# Notebook: mutations in a minibinder against fructose 1,6-bisphosphatase

The target was a bacterial fructose 1,6-bisphosphatase; the chain used may be a single domain of it.

Target sequence: MTRSHLSLPLRRPSVRRATATLAAVALAGSLLAGCASSPAAGAATPTPTPTPTASIAFDSVFTYDGSQTLTSEVADQLEVRLELWADEPKRTLEWTPDNPKSFGFAVNVYDHRVDEKAVLEQKRRVYISAISITSQTSQTSGQVSQPFQFTADPRTLVPTDTLRSDQGLLLNSYQGGLLVPSTTIAQLPADTYGLTLQFAMTVTVEGAAAGGAFTQQTVYQTVPIAIAPAA

Starting binder, 88 residues, the first template: SLFEEEDEELIEALLEFVEENPDEFAERIERLGEKYEGEKEEEEELSFEIKILLAAVNAYRAKPDKDYKSFPRQGQVILARFIFEEER

The two are predicted to dock like this:
């Protein structure tokens, strides 16, 4: 459905007036063209803008797939995987500045040195002690804002009896992973055409030998999201 | 709560069910989604279990061949309970 049949030139969308009124017929065209290009007349009524593409292209796997998966290697053959999906994955092209935009996400660990069903003693423990999401808008005005933030200790996002320690929530236990079921991005500036999320996850990773020293690091992942023009 | 051996068997049953019965899984998960989505829009305080269920529905809709092993095991247990209650 996104492929529009802008073939309705009839009166092409005003939006498509990008074509300048296209279509204004020959005689109107000649007179209007003079006025439109004349600073004396048109300048007083400048079309303030190039309106032709309120929809500036913004590359986003999340928007077109309804979801995105991102991976980080935090130690040899030890993967932290971030997955996110929209609450309505087939309607992400309808995410506009004004409407609520909701998504969920999960963080998991895969230790590729061992079988997935290996017991915890055979895996390198990975704890997560902080997760945050910051954001930056892309706006046709060139302004930048940070309309959405999320910050949590992951231990507060799960039932209190979920395995944990002073180093955080245990990610690669038999309870496996962190799931945040839904969070919502609310109003954006009206001229927003893109929103970039940056996830930051502070993890503490057990060294290669079982019982090895733990090392803390922050894992960063970026998720670009396209924002459709306001209706 | 901590998982028990029964929960592990339930998770394995779910994963096998999805692999062997993808059409039936699709029907059940969409039906569960329709059943509980009205509550999401009207209630701001959904139970944890329903939130997890709706997250699973949304993940499925985004990627129907998604391997549900990527959900935390507690989430897989909750999903399995809803899926198997739907006529299993």
């Amino acid at each position: 459905m996104t492929r529009s049949h802008l073939s309705l030139p009839l009166r092409r969308p005003s939006v498509r007036r990008a074509t300048a009124t296209l279509a204004a017929v020959a005689l109107a065209g000649s007179l209007l063209a003079g006025c439109a290009s004349s600073p004396a007349a048109g300048a007083a009524t400048p079309t303030p803008t190039p309106t032709p593409t309120a929809s500036i292209a913004f590359d986003s796997v999340f928007t077109y797939d309804g979801s995105q998966t991102l991976t980080s290697e935090v130690a040899d053959q030890l993967e932290v995987r971030l997955e996110l999906w929209a609450d309505e994955p087939k309607r992400t092209l309808e995410w506009t500045p004004d409407n609520p935009k909701s998504f969920g996400f999960a963080v998991n660990v895969y230790d590729h040195r061992v079988d997935e069903k290996a017991v915890l003693e055979q895996k390198r423990r990975v704890y997560i002690s902080a997760i945050s999401i910051t954001s930056q808008t892309s706006q046709t005005s060139g302004q930048v804002s940070q309309p959405f933030q999320f910050t949590a200790d992951p231990r507060t996002l799960v039932p209190t009896d979920t395995l944990r320690s002073d180093q955080g929530l245990l990610l690669n236990s038999y309870q496996g992973g962190l799931l945040v079921p839904s969070t919502t991005i609310a109003q954006l500036p009206a001229d927003t055409y893109g929103l970039t999320l940056q996830f930051a996850m502070t993890v503490t990773v057990e060294g290669a030998a079982a019982g090895g020293a733990f090392t803390q690091q922050t894992v960063y992942q970026t998720v670009p999201i396209a924002i459709a023009p306001a209706a | 709560s901590l998982f028990e051996e029964e929960d592990e068997e339930l998770i394995e049953a779910l994963l096998e069910f999805v692999e062997e019965n993808p059409d039936e899984f699709a029907e059940r998960i969409e039906r569960l989604g329709e059943k509980y989505e009205g509550e999401k829009e009207e209630e701001e305080e959904l139970s944890f279990e329903i939130k997890i269920l709706l997250a699973a529905v949304n993940a499925y809709r985004a990627k129907p061949d998604k391997d549900y092993k990527s959900f935390p095991r507690q989430g897989q247990v909750i999903l399995a309970r809803f899926i198997f209650e739907e006529e299993r």

The structures and binding effects in these notes were all inferred by computation; none was observed in an experiment.

## D65K

The first candidate carried one mutation, D65K, in the binder loop that follows helix 3. With the template as the baseline, D65K was predicted to keep affinity for the target at about the same level. The template was left unchanged.

The binder's Asp65 had no lasting contact with the target, and Lys65 found none either. The mutation reversed a charge, but probably had little effect because no target residue was close enough to respond to it.

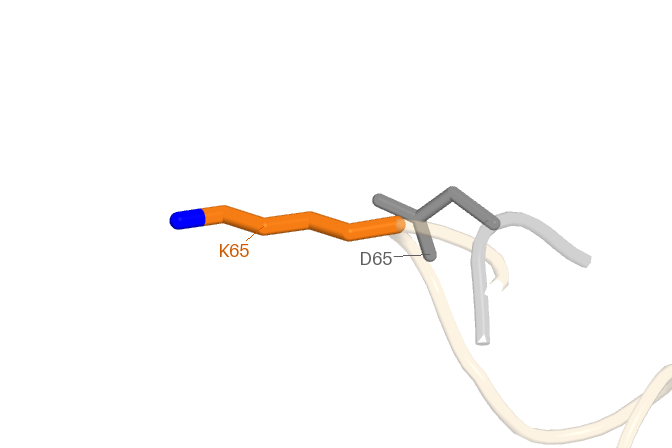
Close-up of D65K, with the old side chain in gray and the new one in orange; target residues are blue in these close-ups, but none is close enough to be drawn here. Each close-up shows one of several predicted models, with close polar atoms joined by dashes; a bond that most other predictions lack is treated as absent in the text.

## F48L, N58P and A59D

Three mutations on binder helix 3 were combined: F48L, N58P and A59D. The combination was likely a severe setback by prediction, and the template stayed in place.

In the template, Phe48 lay against the target's Pro159, and Ala59 against its Trp85. Asn58 touched the target's Asp87 and hydrogen-bonded to that residue's backbone. The candidate had no dependable predicted placement on the target, so its new contacts could not be read. Proline is a poor fit within a helix, and Asp59 would have put a charge beside an aromatic ring. Either could have contributed, but the three effects could not be separated.

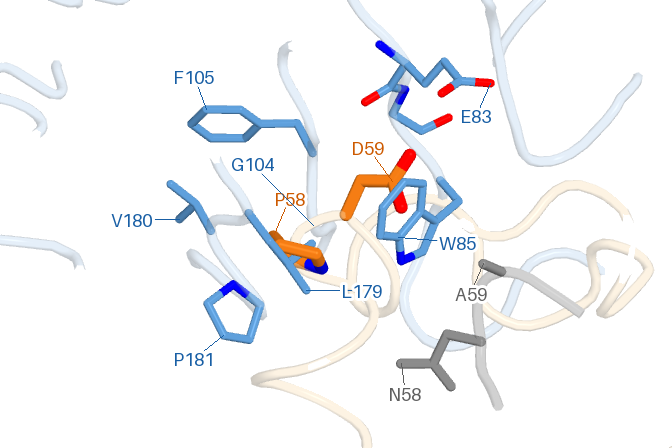
Close-up of N58P and A59D, with the variant laid onto the earlier design's pose, near target residues Glu83, Trp85, Leu179 and Pro181.

## S1K, P72W and R73V

The next candidate combined S1K at the start of the binder, P72W in the loop before helix 4, and R73V at the beginning of that helix. Swapped into the template, the three-mutation change was predicted to impair binding to the target badly. It was not carried forward.

Ser1 had made a backbone hydrogen bond to the target's Asp161. Pro72 had packed against Gly177 and Leu179 of the target, and Arg73 against its Tyr174. With the mutations in place, no trustworthy docked arrangement emerged. Tryptophan is much larger than proline and may have been too bulky for the space at position 72, though this candidate could not show which mutation did the damage.

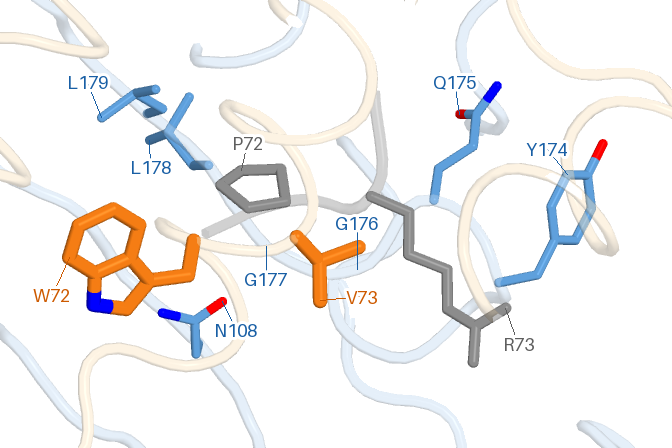
Close-up of P72W and R73V, with the variant laid onto the earlier design's pose, near target residues Tyr174, Gln175, Gly177 and Leu179.

## A55S, K63F and E85L

This candidate joined A55S on helix 3, K63F in the following loop and E85L on helix 4. With all three, computed binding came out stronger than for the template. The candidate became the new template, carrying all three mutations forward.

Ala55 had only packed against the target's Pro181. Ser55 kept that contact and added a side-chain hydrogen bond to the backbone of Pro181, while its own backbone bonded to Trp85. Lys63 had merely grazed the target's Thr69, whereas Phe63 settled against Ser67 and Trp85. Residue 85 had no lasting target contact before or after. The binder also shifted its pose. An aromatic side chain plausibly suited the surface beside Trp85 better than lysine, but the gain belonged to the combination and could not be assigned to one mutation.

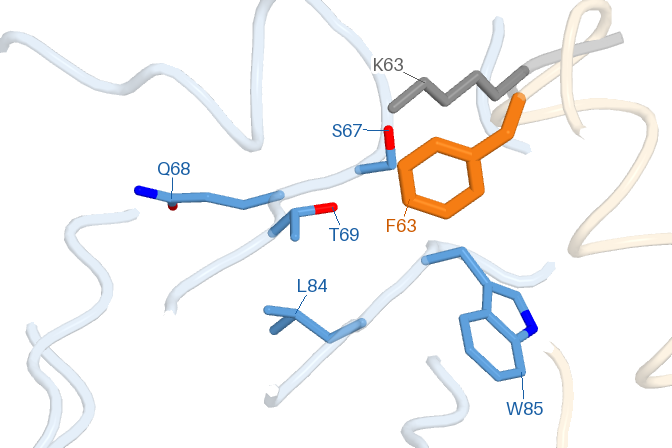
Close-up of K63F near target residues Ser67, Thr69 and Trp85.

## P72Y

P72Y was tried alone, in the loop leading into helix 4. In this candidate, predicted recognition of the target was much poorer, and the template was retained.

Pro72 had been nestled against the target's Ala106, Gly177 and Leu179. Tyr72 left the complex without a reliable predicted pose, so no replacement contacts could be described. The likely problem was size: tyrosine brings a large ring to a place where the compact proline had fitted against small and aliphatic residues. Here the loss could be traced to position 72 itself.

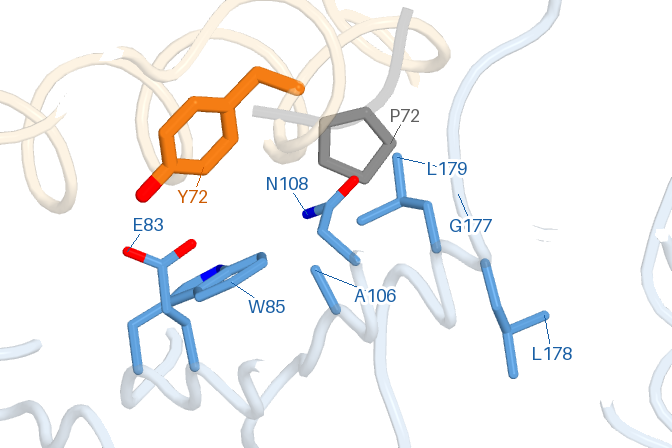
Close-up of P72Y, with the variant laid onto the earlier design's pose, near target residues Trp85, Ala106, Gly177 and Leu179.

## S55E

S55E changed the helix 3 serine that the template had recently acquired. All told, the S55E candidate was predicted to bind the target far more weakly. Ser55 therefore remained in the template.

Ser55 had packed on the target's Pro181, hydrogen-bonded to that residue's backbone through its side chain, and bonded to Trp85 through its own backbone. None of these contacts could be confirmed for Glu55, because the predicted placement was too uncertain. Glutamate is larger than serine and negatively charged, which probably made it a poor match for this close contact.

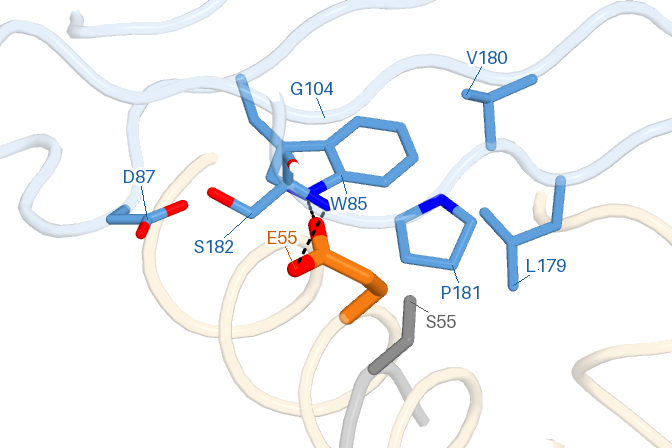
Close-up of S55E near target residues Trp85, Leu179 and Pro181.

## Y68F

Y68F removed a hydroxyl group from a binder loop residue that had no lasting contact with the target. With the template as the baseline, Y68F was predicted to raise affinity for the target. The mutation was adopted into the template.

Phe68 did not touch the target either. The recorded change lay elsewhere: the binder's Arg73 gained a side-chain hydrogen bond to the backbone of the target's Tyr174. That bond may have helped, but the contacts did not show how a change at position 68 produced it, so the cause of the gain remained unclear.

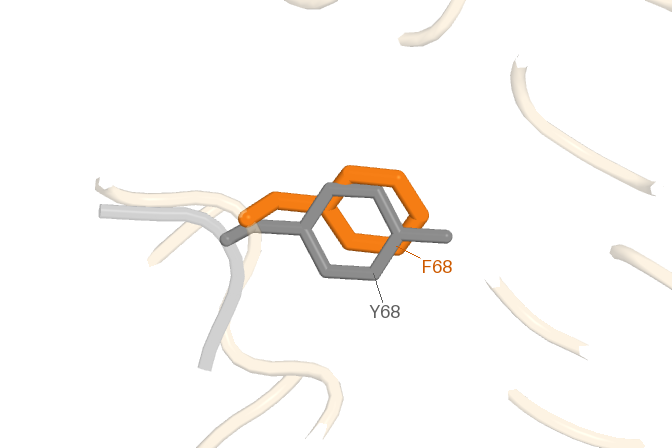
Close-up of Y68F; no target residue is close enough to be drawn.

## A59Y

A59Y placed a large aromatic residue on helix 3, where a small alanine had faced the target's Trp85. The mutation was likely a large improvement by prediction. Tyr59 entered the template.

Both residues packed against Trp85, but tyrosine had far more surface to offer, and its aromatic ring was a natural companion for tryptophan. That was the most plausible reason for the gain. Elsewhere, the binder's Ser70 gained a hydrogen bond to the target's Tyr110, while Arg73 gave up its packing against Tyr174.

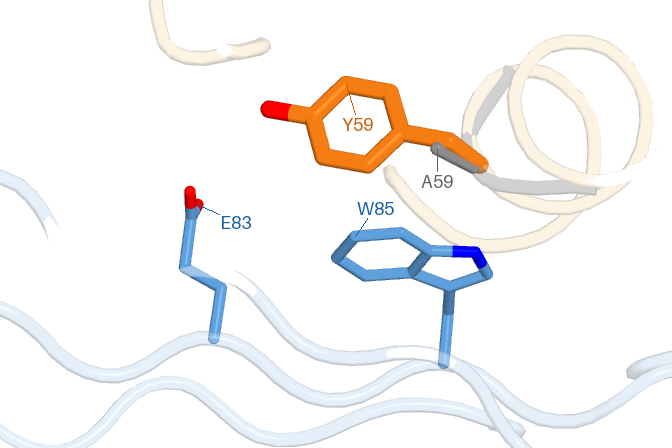
Close-up of A59Y near target residues Glu83 and Trp85.

## N58E, Y59A and F63L

This candidate brought together N58E and Y59A on helix 3 with F63L in the loop beyond it. Swapped into the template, the combined change was predicted to impair binding to the target severely. All three template residues were kept.

Asn58 had packed on the target's Asp87 and Pro89 and hydrogen-bonded to the backbone of Glu88. Tyr59 had covered Trp85, and Phe63 had touched Ser67, Glu83 and Trp85. The candidate offered no firm pose from which to read their replacements. Glu58 would have brought negative charge towards the acidic Asp87 and Glu88, while the other two mutations removed aromatic rings near Trp85. These were plausible faults, but their separate shares were unknown.

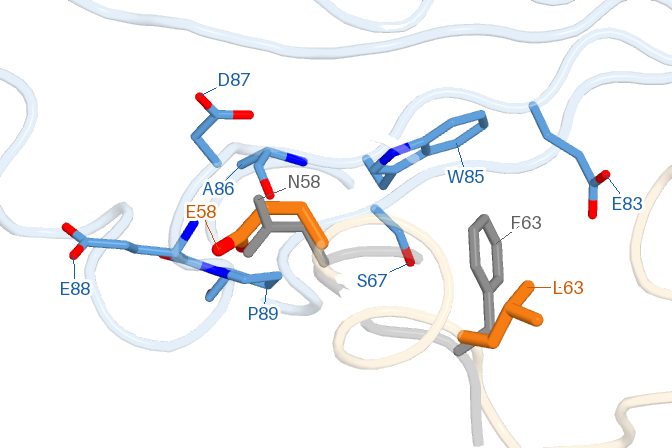
Close-up of N58E and F63L, with the variant laid onto the earlier design's pose, near target residues Ser67, Trp85, Asp87, Glu88 and Pro89.

## F71L

F71L replaced an aromatic loop residue with a smaller aliphatic one. With F71L, computed binding came out weaker than for the template, which was kept.

Phe71 had packed against the target's Trp85 and Leu179. Leu71 lost both contacts and only skimmed Asn108. The pose moved, bringing some compensation: Leu2 reached Pro159, Tyr59 hydrogen-bonded to Glu83, and Ala62 packed on Trp85. However, Ser55 lost its hydrogen bonds to Trp85 and the Pro181 backbone, and Ala62 lost a backbone bond to Ser67. Leucine's smaller, non-aromatic side chain was probably a weaker partner for this surface.

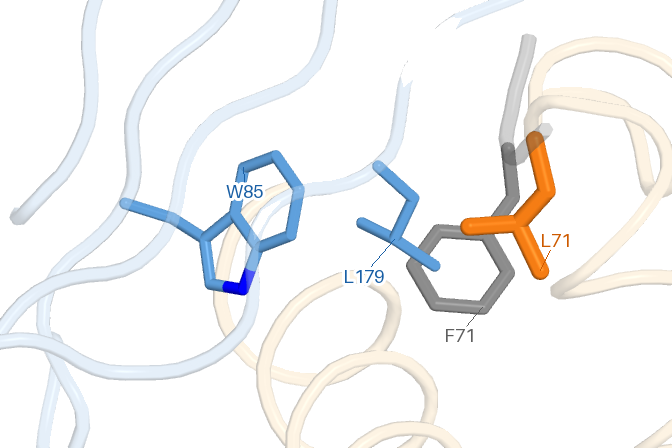
Close-up of F71L near target residues Trp85 and Leu179.

## F84E

F84E put a negative charge on binder helix 4, at a position without lasting target contact. In this candidate, predicted recognition of the target was much poorer. Phe84 stayed in the template.

Glu84 made no steady contact either, yet the pose shifted. Lys40 lost its salt bridge with the target's Asp87, Ser55 its bond to the Pro181 backbone, and Ser70 its backbone bond to Asn108. New contacts with Glu83, including a salt bridge from Lys66 and a hydrogen bond from Tyr59, did not make up the difference. Replacing a greasy residue with a charged one may have disturbed the binder's own packing, although the target contacts could not establish that.

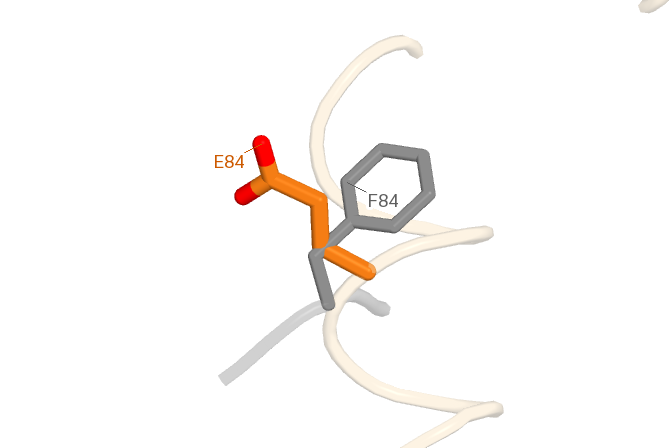
Close-up of F84E; no target residue is close enough to be drawn.

## Y59E

Y59E exchanged the helix 3 aromatic residue for an acidic one. All told, the Y59E candidate was predicted to bind the target far more weakly, so Tyr59 was retained.

Tyr59 had packed firmly on the target's Trp85; Glu59 scarcely met it. The pose shifted, and the binder lost the Lys40 salt bridge with Asp87 as well as Ser55's bonds to Trp85 and the Pro181 backbone. A charged, non-aromatic side chain was probably a poor substitute for a ring against tryptophan.

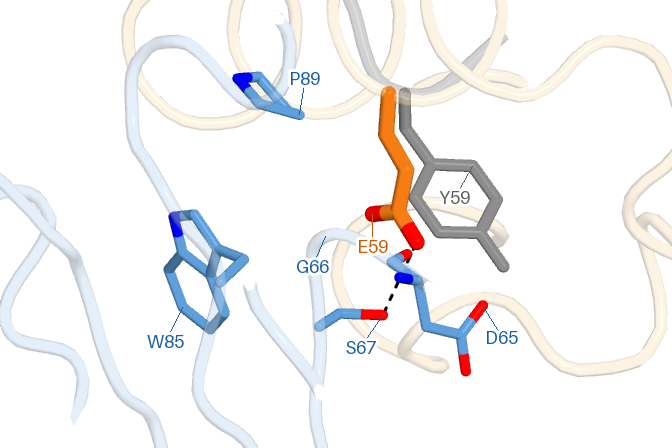
Close-up of Y59E, with the old binder laid onto the new pose, near target residues Ser67, Trp85 and Pro89.

## R73K

R73K kept a positive charge at the start of helix 4 but changed the side chain that carried it. With the template as the baseline, R73K was predicted to keep affinity for the target about level. Arg73 remained in the template.

Arg73 had packed on the target's Gln175 and Gly176 and hydrogen-bonded to the backbone of Tyr174. Lys73 preserved the packing but lost the bond. The shared charge and retained packing may have been enough to hold binding steady, suggesting that this bond was not essential here.

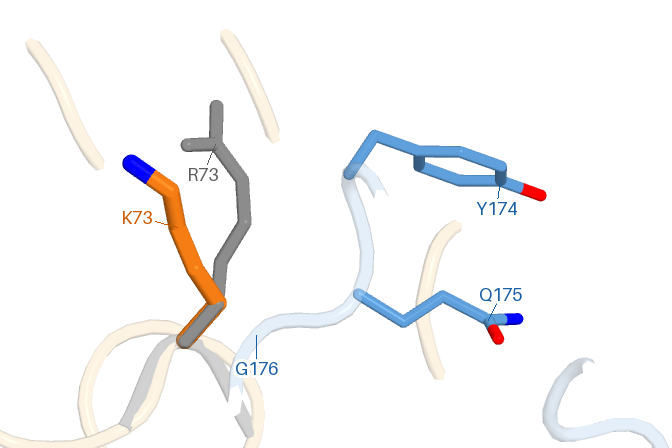
Close-up of R73K near target residues Tyr174, Gln175 and Gly176.

## L2V, F63Y and P72I

Three loop mutations were combined: L2V near the start of the binder, F63Y after helix 3 and P72I before helix 4. The set was likely a severe setback by prediction, and none of it was carried forward.

Leu2 had made only slight contact with the target's Pro159 and Asp161. Phe63 had packed against Ser67, Glu83 and Trp85, and Pro72 against Ala106, Gly177, Leu178 and Leu179. No credible pose was obtained for the candidate. Loss of the compact proline was a plausible contributor, but neither F63Y nor L2V could be judged separately.

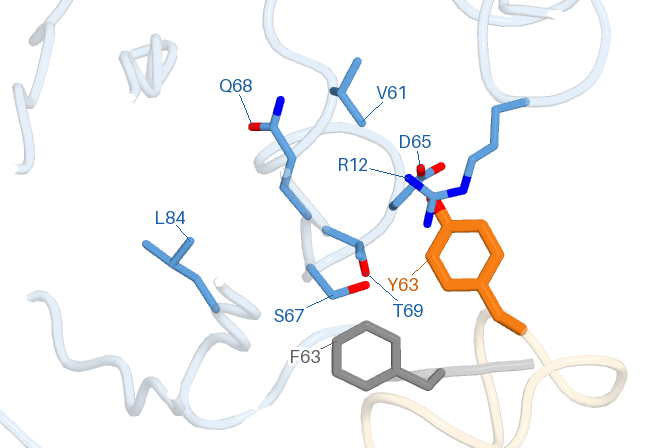
Close-up of F63Y, with the variant laid onto the earlier design's pose, near target residues Asp65, Ser67, Thr69 and Leu84.

## Y59R

Y59R put a long, positively charged side chain on helix 3 in place of tyrosine. Swapped into the template, the Y59R change was predicted to impair binding to the target. Tyr59 was kept.

Arg59 still packed on the target's Trp85 and gained a salt bridge with Glu83. Leu2 also reached Pro159, and Arg73 formed a backbone-to-backbone bond with Gly176. Against this, Ser55 lost its hydrogen bond to Trp85, and Ser70 its bond to Tyr110. The added charge pairing apparently did not compensate for losing the aromatic ring and these other bonds.

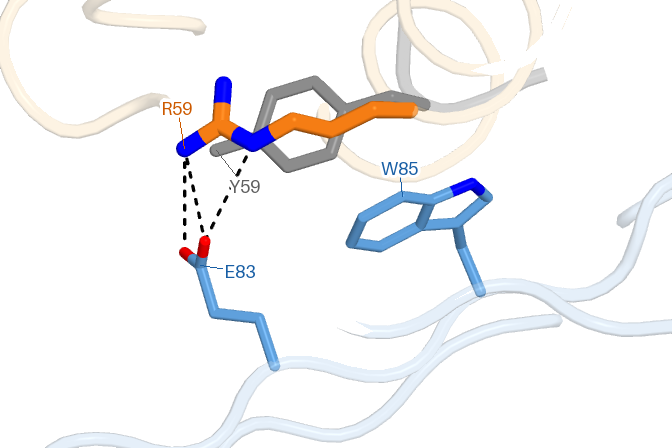
Close-up of Y59R near target residues Glu83 and Trp85.

## K51I

K51I replaced a charged helix 3 residue with an aliphatic one. With K51I, computed binding came out about equal to the template, which was not changed.

Lys51 and Ile51 both packed against the target's Pro181. Either side chain could apparently supply the nonpolar contact needed there, and lysine's charge had no recorded partner on the target.

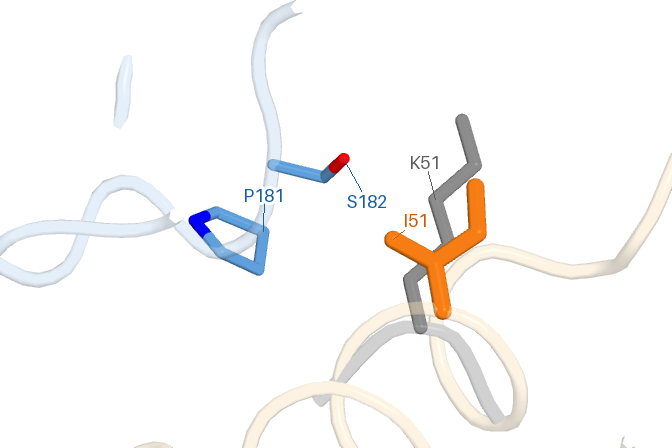
Close-up of K51I near target residues Pro181 and Ser182.

## D65S

D65S returned to the binder loop position after helix 3, this time with a small, uncharged residue. In the D65S candidate, predicted recognition of the target was essentially intact. The template kept Asp65.

Neither Asp65 nor Ser65 made a steady target contact. Leu2 gained packing against the target's Pro159, but with no clear change in predicted binding. Position 65 was probably too detached from the interface for its side chain to matter much.

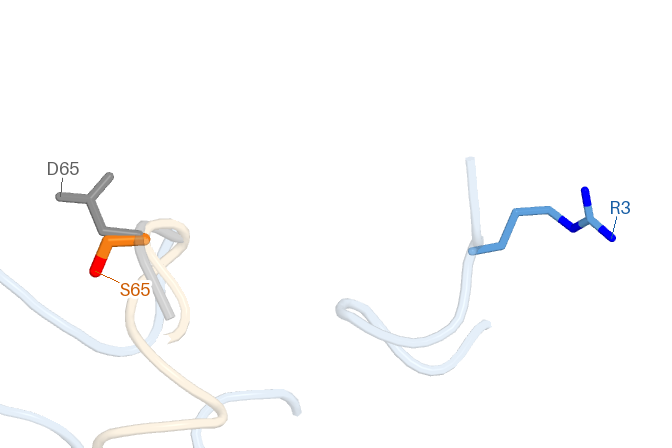
Close-up of D65S near target residue Arg3.

## The final template

The best design overall was the template carrying A55S, K63F, E85L, Y68F and A59Y. It was predicted to bind far more strongly than the starting binder, with a confidently modelled interface.

Final sequence: SLFEEEDEELIEALLEFVEENPDEFAERIERLGEKYEGEKEEEEELSFEIKILLSAVNYYRAFPDKDFKSFPRQGQVILARFIFLEER

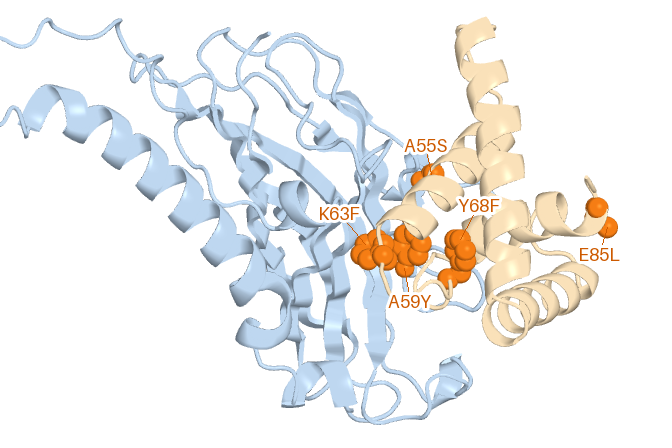
The whole final complex, with the target in pale blue, the binder in pale orange and the side chains that differ from the start as orange spheres.

## What this target wants from a binder

The predictions favored an aromatic cluster around the target's Trp85. Binder position 59 carried the clearest lesson: tyrosine was preferred to alanine, arginine and glutamate, even though arginine gained a salt bridge. Phenylalanine was favored over leucine at position 71. Phe63 belonged to a successful combination, but its replacements were tested only alongside other mutations, so its own value was less certain.

Near Pro181, position 55 favored a small side chain. Serine could hydrogen-bond there, whereas glutamate was strongly disfavored. Position 51 tolerated lysine or isoleucine. Position 72 favored compact proline against Ala106, Gly177 and the neighboring leucines; tyrosine alone was very damaging, and combinations with tryptophan or isoleucine also failed in prediction.

Asn58 suited the stretch from Asp87 to Pro89 in the model. Proline or glutamate there appeared only in poor combinations, so caution is warranted rather than a firm rule. At position 73, arginine and lysine were interchangeable; valine was not tested alone.

Residues away from the target also mattered. The predictions favored Phe68 over tyrosine and strongly favored Phe84 over glutamate, though contacts explained neither fully. Position 65 was permissive. Overall, the predictions favor keeping the aromatic residues around Trp85, small or compact ones at positions 55 and 72, and avoiding acidic side chains at positions 55, 59 and 84.